# A minibinder against the copper chaperone PCu(A)C

A methionine, one of three clustered on a single strand, offers both its side chain and its backbone to a binder of the gammaproteobacterial copper chaperone PCu(A)C. Around it lie other nonpolar groups and several basic residues.

Target: MTRKWLLLLTAILPFSAAAVELRDPVVRGLPPGQKNTAAFFSVTNPSSQTVTLRAGTSDVAGRVEIHSNSQRNGMMAMRKEDSVAIAPGQTLDFVPGGYHLMLINLKQPLRHGERVHFSLLIDGDVVQVEAPVRSVLNEPASGRHHHHGGAH

Starting minibinder, 77 residues: MRRLRLAILSESSGGRRVEVPPDVDRDEADEAVAEIVARARGAGFDTVSTSVSDDAIMIALRERDTDEPVTIVYALA

Backbone model:
Amino acid sequence: MTRKWLLLLTAILPFSAAAVELRDPVVRGLPPGQKNTAAFFSVTNPSSQTVTLRAGTSDVAGRVEIHSNSQRNGMMAMRKEDSVAIAPGQTLDFVPGGYHLMLINLKQPLRHGERVHFSLLIDGDVVQVEAPVRSVLNEPASGRHHHHGGAH
Amino acid sequence: MRRLRLAILSESSGGRRVEVPPDVDRDEADEAVAEIVARARGAGFDTVSTSVSDDAIMIALRERDTDEPVTIVYALA
């Protein structure tokens, strides 16, 4: 009957699953004609063991992918990564010149100031992220664009 | 001379790649877009839209074989 004290004694080591430290998440807002966008952030592995990062999901996109930057002969291309290792103590930067977390086939336009959610997998464990949308454009009124460009 | 730097480039999962310059001279933006679009077309991507403003270049493509979208954005650093 009085086993309550046993549970209190076992309530003891609050241990966390090995966690990464994620900083400054942002999703870029783009005009409605764009069906993809990117999330940017820094992620640090503070543990003593290598962890494996994979893309999760998002409620605002059809899928989420990790893309890495490659530069050869003065040209840039991105490559999809199924996973990325983060060494002990290392920071992986998701930045315009580096890794991209791609949000692909957006279900709706994302407006500046909205908050959106996506997930990452760290060694298979789901990490939920909330990020503000920040417009990639700070346009004056004179911006130009073409739907179905190329015809001219 | 202002430069717009590559801010977003997605890859198609169909195994085709779009190769783009790492930055674009803003004064040459229209020519750079035309060259990127032409190269993408030759690589199997159709153009959905383009946009040029003072601060950004945006190109939406679709891979012809898979219908997968590709996004290219240049922006001020």

That methionine is target Met76. Each candidate below is compared with the parent, the best design so far. All structures, and all gains, losses and ties, are computed rather than measured.

## The first strand and nearby loops

Per the model, binding after Val20→Glu moves downward. Binder Val20, in a loop, forms a backbone-to-backbone hydrogen bond with target Met76. Glutamate could make the same bond, so its charge or size may be at fault, but the candidate has no reliable pose to inspect.

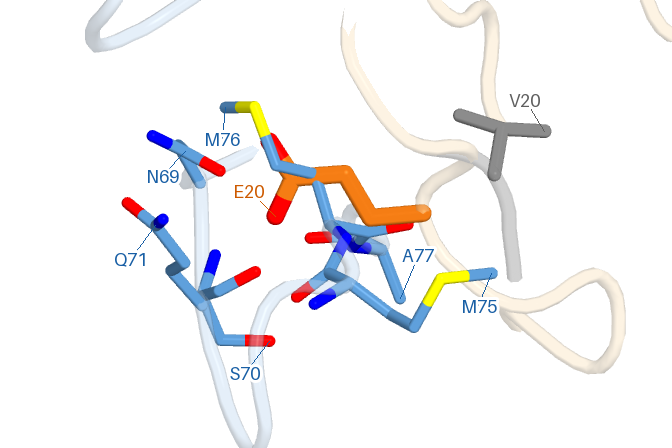
Val20→Glu overlaid on the parent's pose near target Met75 and Met76, with the old side chain gray, the new one orange and target residues blue. Only one of the repeated predictions is pictured each time, with dashes for its possible hydrogen bonds; the text goes by what most predictions agree on, which may be fewer bonds.

As a result of Ile8→Val, predicted affinity is lost. Binder Ile8, on the first strand, rests against target Arg28, Leu30 and Ala38. Removing just one methylene leaves the binder's placement uncertain, suggesting that this space needs filling.

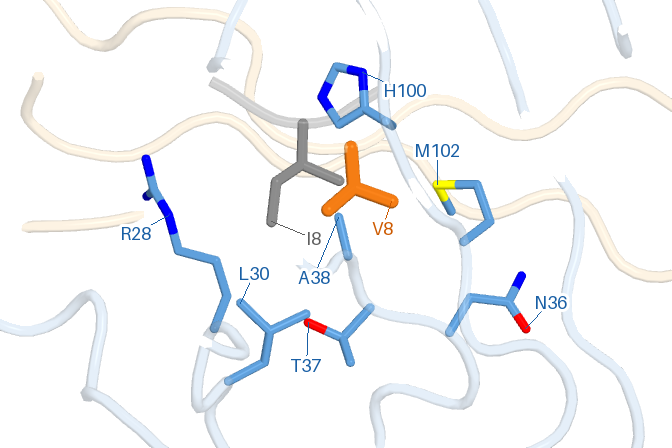
Ile8→Val among target Arg28, Leu30, Ala38 and Met102.

Consider Leu9→Asn + Ala60→Asn. Modelled affinity is lowered, and no clear binding mode emerges. Binder Leu9 lies against target Ala77 and Met78, while Ala60, on the binder's fourth strand, grazes target Gly33 and Gln34. A polar amide probably suits the leucine's nonpolar surroundings poorly, though either replacement could be responsible.

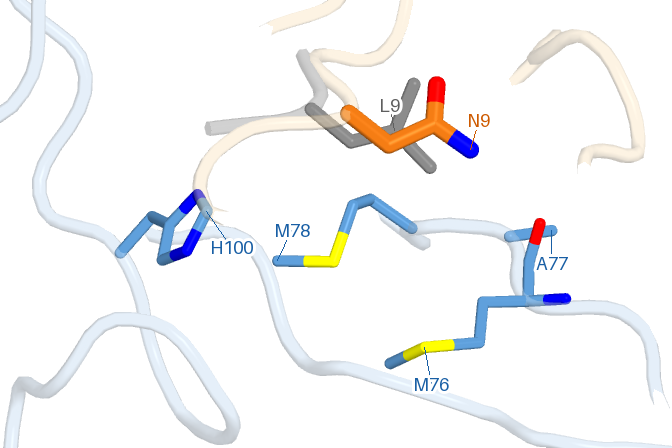
Leu9→Asn overlaid on the parent's pose beside target Ala77 and Met78.

Taken together, Glu11→Phe + Met58→Ile appear to favor binding in the model. At binder loop position 11, phenylalanine keeps the backbone hydrogen bond to target His67, loses the bond to Lys80's backbone, and adds packing against both. On the fourth strand, binder Ile58 keeps methionine's contact with target Pro31 but not Leu137. Neither replacement can be credited alone, and both enter the new parent.

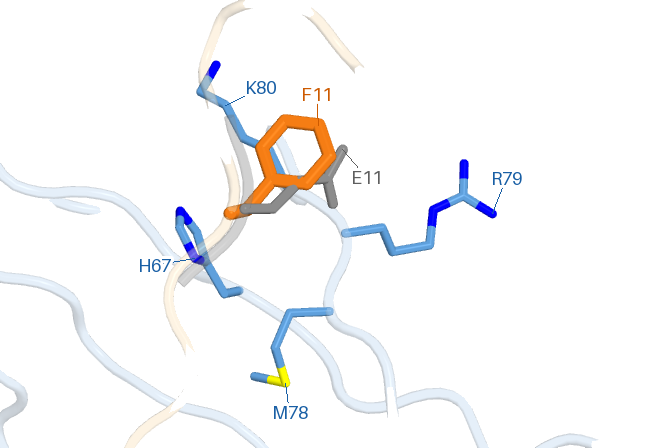
Glu11→Phe beside target His67, Met78, Arg79 and Lys80.

## The strands and the first helix

Computed binding after Asp30→Asn + Ala60→Lys moves sharply downward, with no dependable pose. Binder Asp30, in the first helix, has no lasting target contact, and Ala60 only brushes target Gln34. A long, charged lysine may not fit there, although an effect on the helix cannot be excluded.

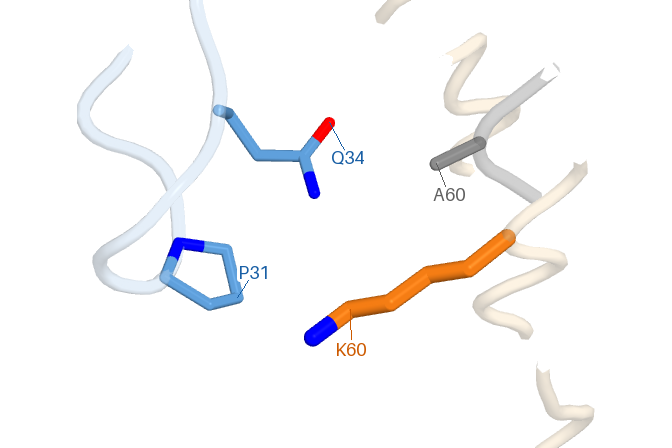
Ala60→Lys near target Pro31 and Gln34.

With Leu9→Val + Glu19→Val, much predicted affinity is lost, and the docking becomes uncertain. In this parent, binder Leu9 supplements its packing with a backbone hydrogen bond to target His100, while binder loop residue Glu19 leans on target Met75. The shorter valines may fail to reach the methionine strand.

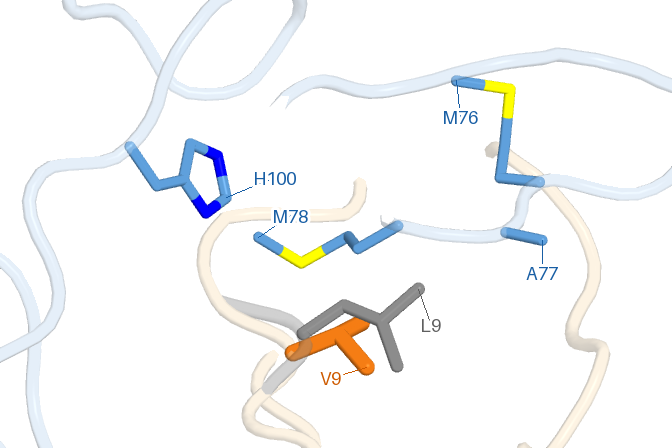
Leu9→Val beside target Ala77, Met78 and His100.

Consider Leu9→Val + Thr71→Asn. Expected affinity is greatly lowered, again without a trustworthy pose. Binder Thr71, on the fifth strand, only skims target Leu30, Gln34 and Asn36. The recurrence of valine at position 9 casts suspicion on it, without isolating it.

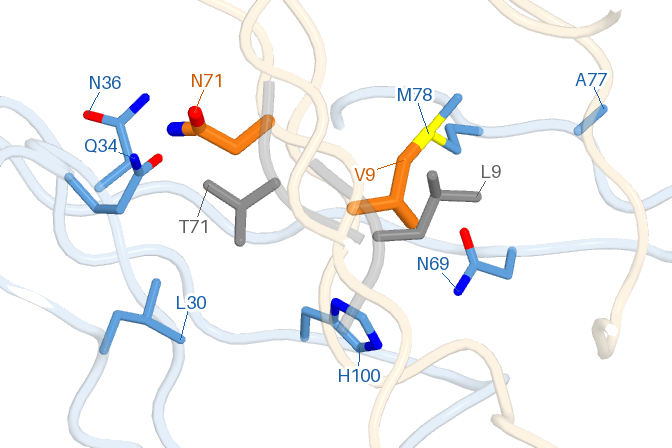
Leu9→Val + Thr71→Asn with target Leu30, Asn36, Ala77 and Met78.

As a pair, Ala7→Arg + Ala60→Lys appear to disfavor modelled binding strongly. Binder Ala7 sits at the fringe of target Phe40, Pro96 and His100, as binder Ala60 does at Gln34. Crowding or added positive charge near a basic surface could explain why no convincing complex forms.

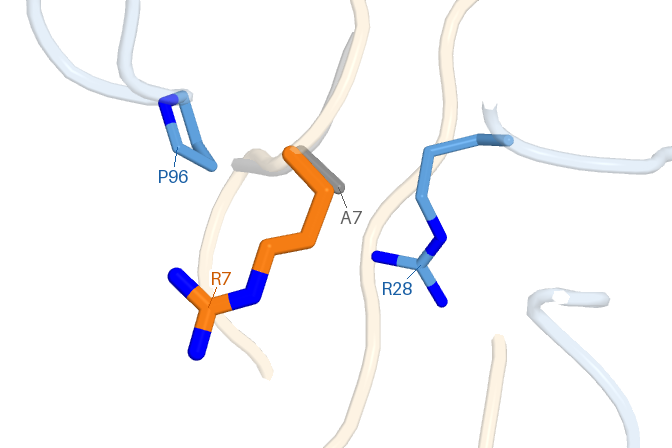
Ala7→Arg overlaid on the parent's pose near target Arg28 and Pro96.

Per the model, binding after Arg39→Val + Val70→Leu moves downward. Binder helix position 39 loses its packing against target Met75, and fifth-strand position 70 its faint contact with target Asn36. Elsewhere, binder Ile58 gains contact with target Val136, but Phe11 loses its backbone bond to target His67. The losses seem to outweigh the gain.

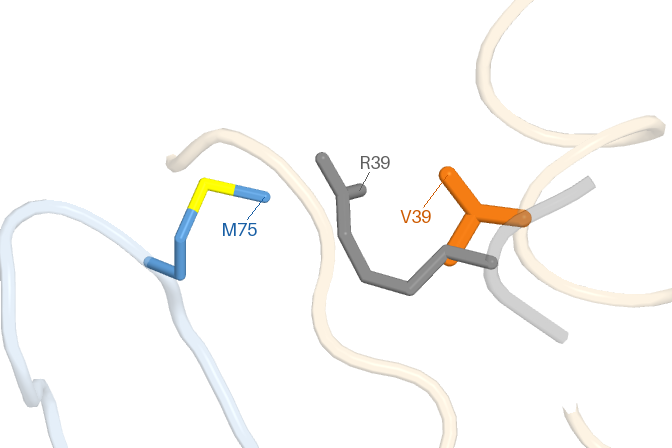
Arg39→Val beside target Met75.

As a result of Leu9→Tyr + Ser10→Ala, a great deal of predicted affinity is lost, along with any reliable pose. Tyrosine may be too bulky for the leucine's place against target Ala77 and Met78. Binder Ser10 only lightly meets target Asn36, His67 and Met102, but its missing hydroxyl could also matter.

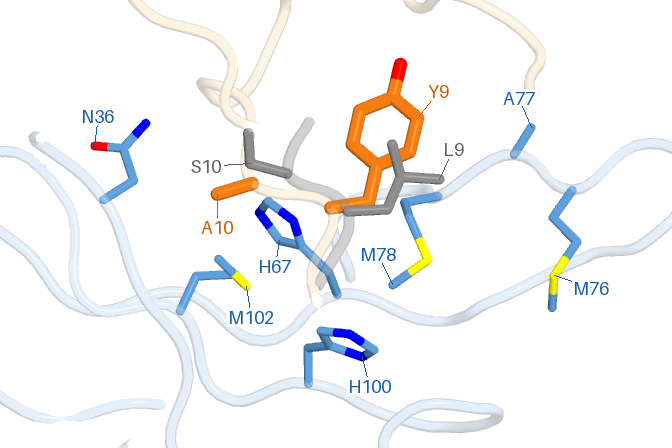
Leu9→Tyr + Ser10→Ala near target His67, Ala77, Met78 and Met102.

## The loops and the basic rim

Consider Ser10→Asn + Ser13→Tyr. Computed affinity is lowered. Binder Asn10 now packs against target Met102, and loop position 13 trades a glancing contact with target Arg63 for packing against Lys80. Binder Leu6 gains a backbone bond to target Gly97 and binder Ala7 settles against Pro96, while Phe11 loses its bond to target His67. These contacts, mostly gains, do not readily explain the decline.

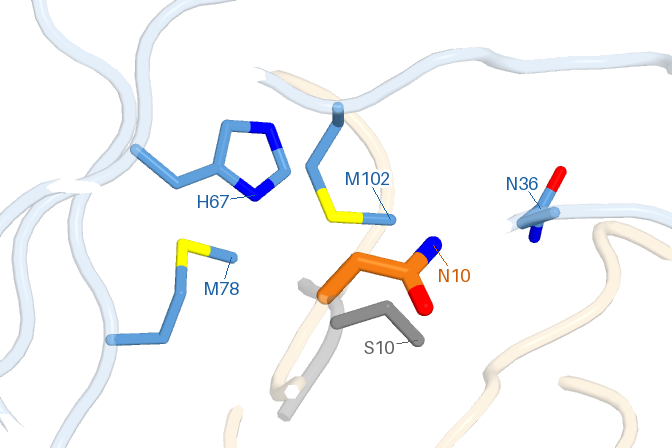
Ser10→Asn among target Asn36, His67, Met78 and Met102.

Together, Arg17→Thr + Pro69→Glu appear to favor predicted binding strongly. Binder loop residue Arg17 hydrogen-bonds to target Ser70 and the Met78 backbone, whereas threonine scarcely reaches Met78. On the fifth strand, binder Glu69 retains proline's packing against target Lys35 and backbone bond to Asn36. Charge may explain what contacts do not: the pair removes an arginine that lies near target Arg79 in the starting design and adds an acid beside Lys35. Both replacements pass into the parent.

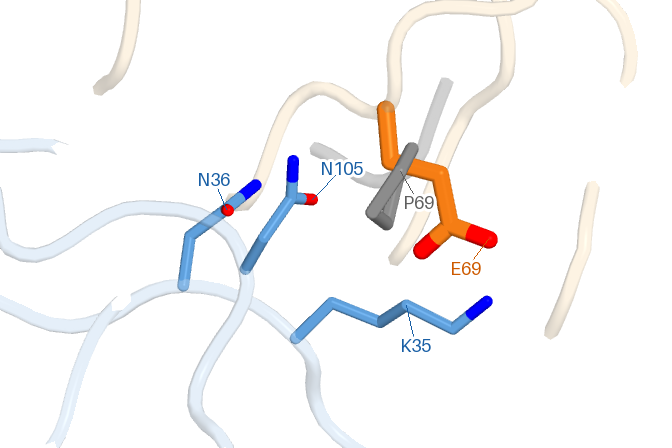
Pro69→Glu beside target Lys35 and Asn36.

Modelled binding after Glu68→Gln moves neither up nor down appreciably, so the parent stays. This fifth-strand binder residue exchanges a salt bridge with target Arg63 for a hydrogen bond, which apparently serves about as well.

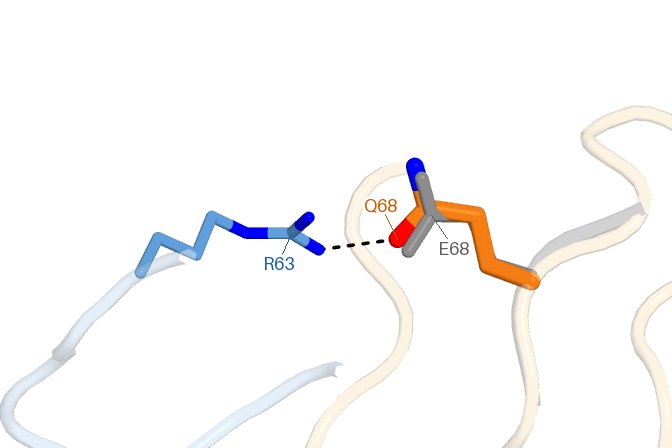
Glu68→Gln facing target Arg63.

With Phe11→Pro, predicted affinity is essentially neither gained nor lost. Proline still covers target His67 and Met78 but gives up the backbone bond and the packing against Arg79 and Lys80. A stiffer binder loop may compensate. The parent keeps phenylalanine.

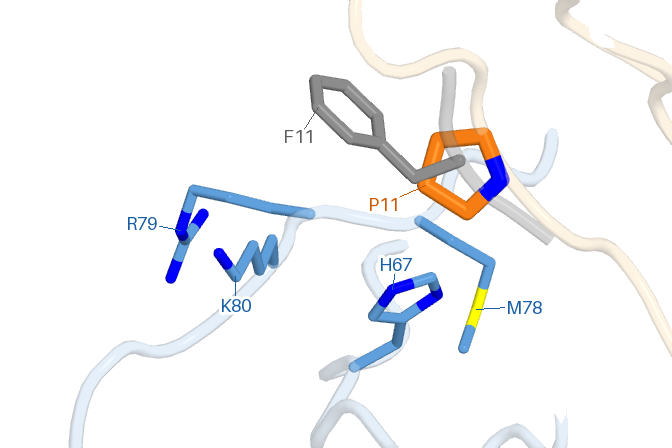
Phe11→Pro beside target His67, Met78, Arg79 and Lys80.

Consider Ile8→Arg + Ser10→Phe. Expected affinity is greatly lowered, and the binder cannot be placed reliably. In the parent, Ile8 nestles among target Arg28, Thr37, Ala38 and Met102, and binder Ser10 also meets Met102. Arginine would bring like charge toward Arg28, and phenylalanine may overfill the serine's space.

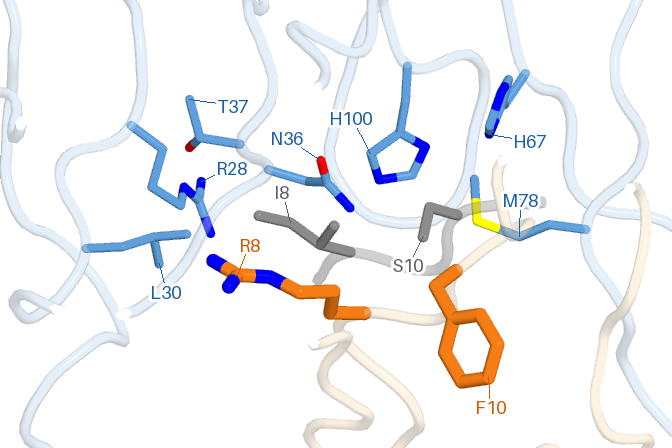
Ile8→Arg + Ser10→Phe near target Arg28, Leu30, Thr37 and His67.

Taken on its own, Phe11→Glu appears to favor binding in the model, giving a new parent. The restored glutamate keeps the backbone bond to target His67, packs against Met78 and Arg79, and regains the bond to Lys80's backbone. Binder Ile8 shifts from target Thr37 to Leu30, and binder Pro21 meets target Met75. An acid plausibly suits this basic rim. The earlier paired gain may therefore have come from Ile58, though the background has since changed.

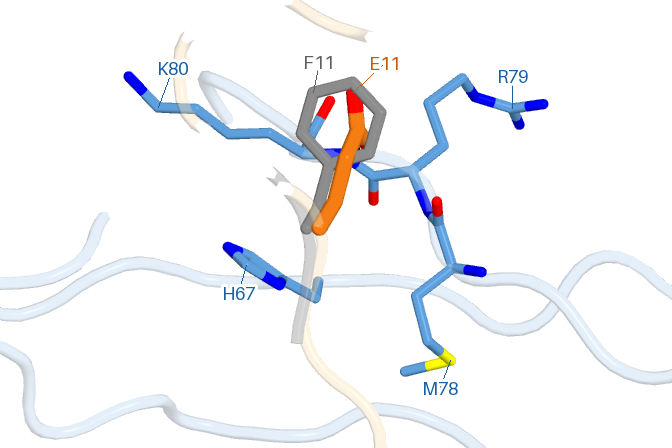
Phe11→Glu beside target His67, Met78, Arg79 and Lys80.

Per the model, binding after Val20→Phe + Glu68→Gly moves far downward, leaving no credible pose. Glycine cannot form the salt bridge to target Arg63 and may loosen the binder's strand, while a bulky ring could disturb the backbone pairing with target Met76. Their shares cannot be separated.

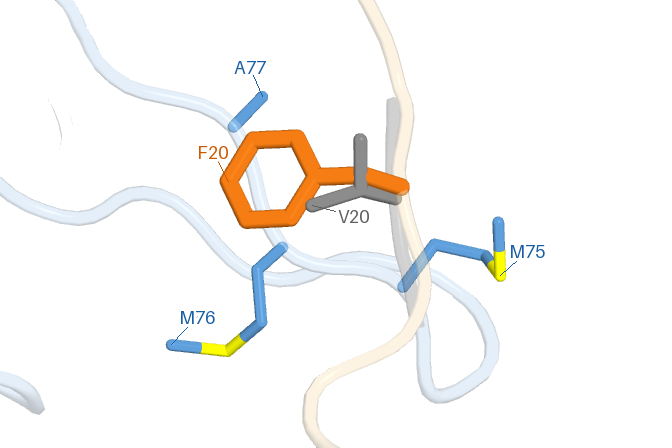
Val20→Phe overlaid on the parent's pose beside target Met75, Met76 and Ala77.

## The whole interface

The best design carries Arg17→Thr + Met58→Ile + Pro69→Glu, with Glu11 restored, and is predicted to bind far better than the start.

Final sequence: MRRLRLAILSESSGGRTVEVPPDVDRDEADEAVAEIVARARGAGFDTVSTSVSDDAIIIALRERDTDEEVTIVYALA

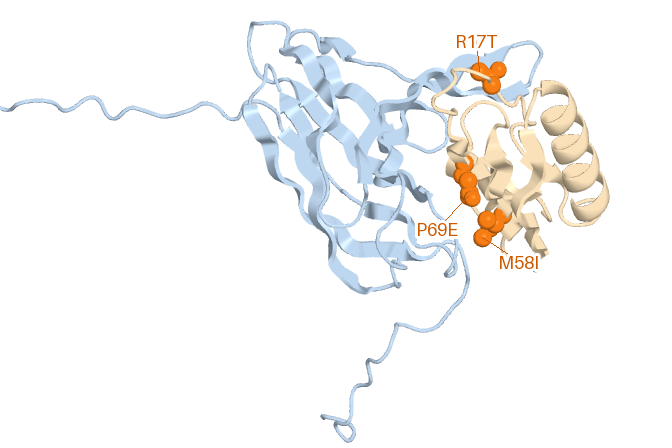
The final complex, with the target pale blue, the binder pale orange and side chains that differ from the start as orange spheres.

The predictions favor a closely fitted nonpolar first strand: isoleucine at binder position 8 against target Arg28, Leu30, Ala38 and Met102, leucine at 9 against Met76, Ala77 and Met78, and probably serine at 10. Valine at binder position 20 supports the backbone pairing with target Met76, and isoleucine at 58 sits well against target Pro31.

Around this core, they favor acidic or polar binder residues facing the target's basic rim: glutamate at 11 near Arg79 and Lys80, glutamate or glutamine at 68 for Arg63, and glutamate at 69 beside Lys35, in combination with threonine at 17. They disfavor shortening Ile8 or placing an acid at 20. On the less direct evidence of paired replacements, they also argue against replacing Leu9, enlarging positions 7, 10, 20 or 60, putting glycine at 68, and adding positive charge at the interface.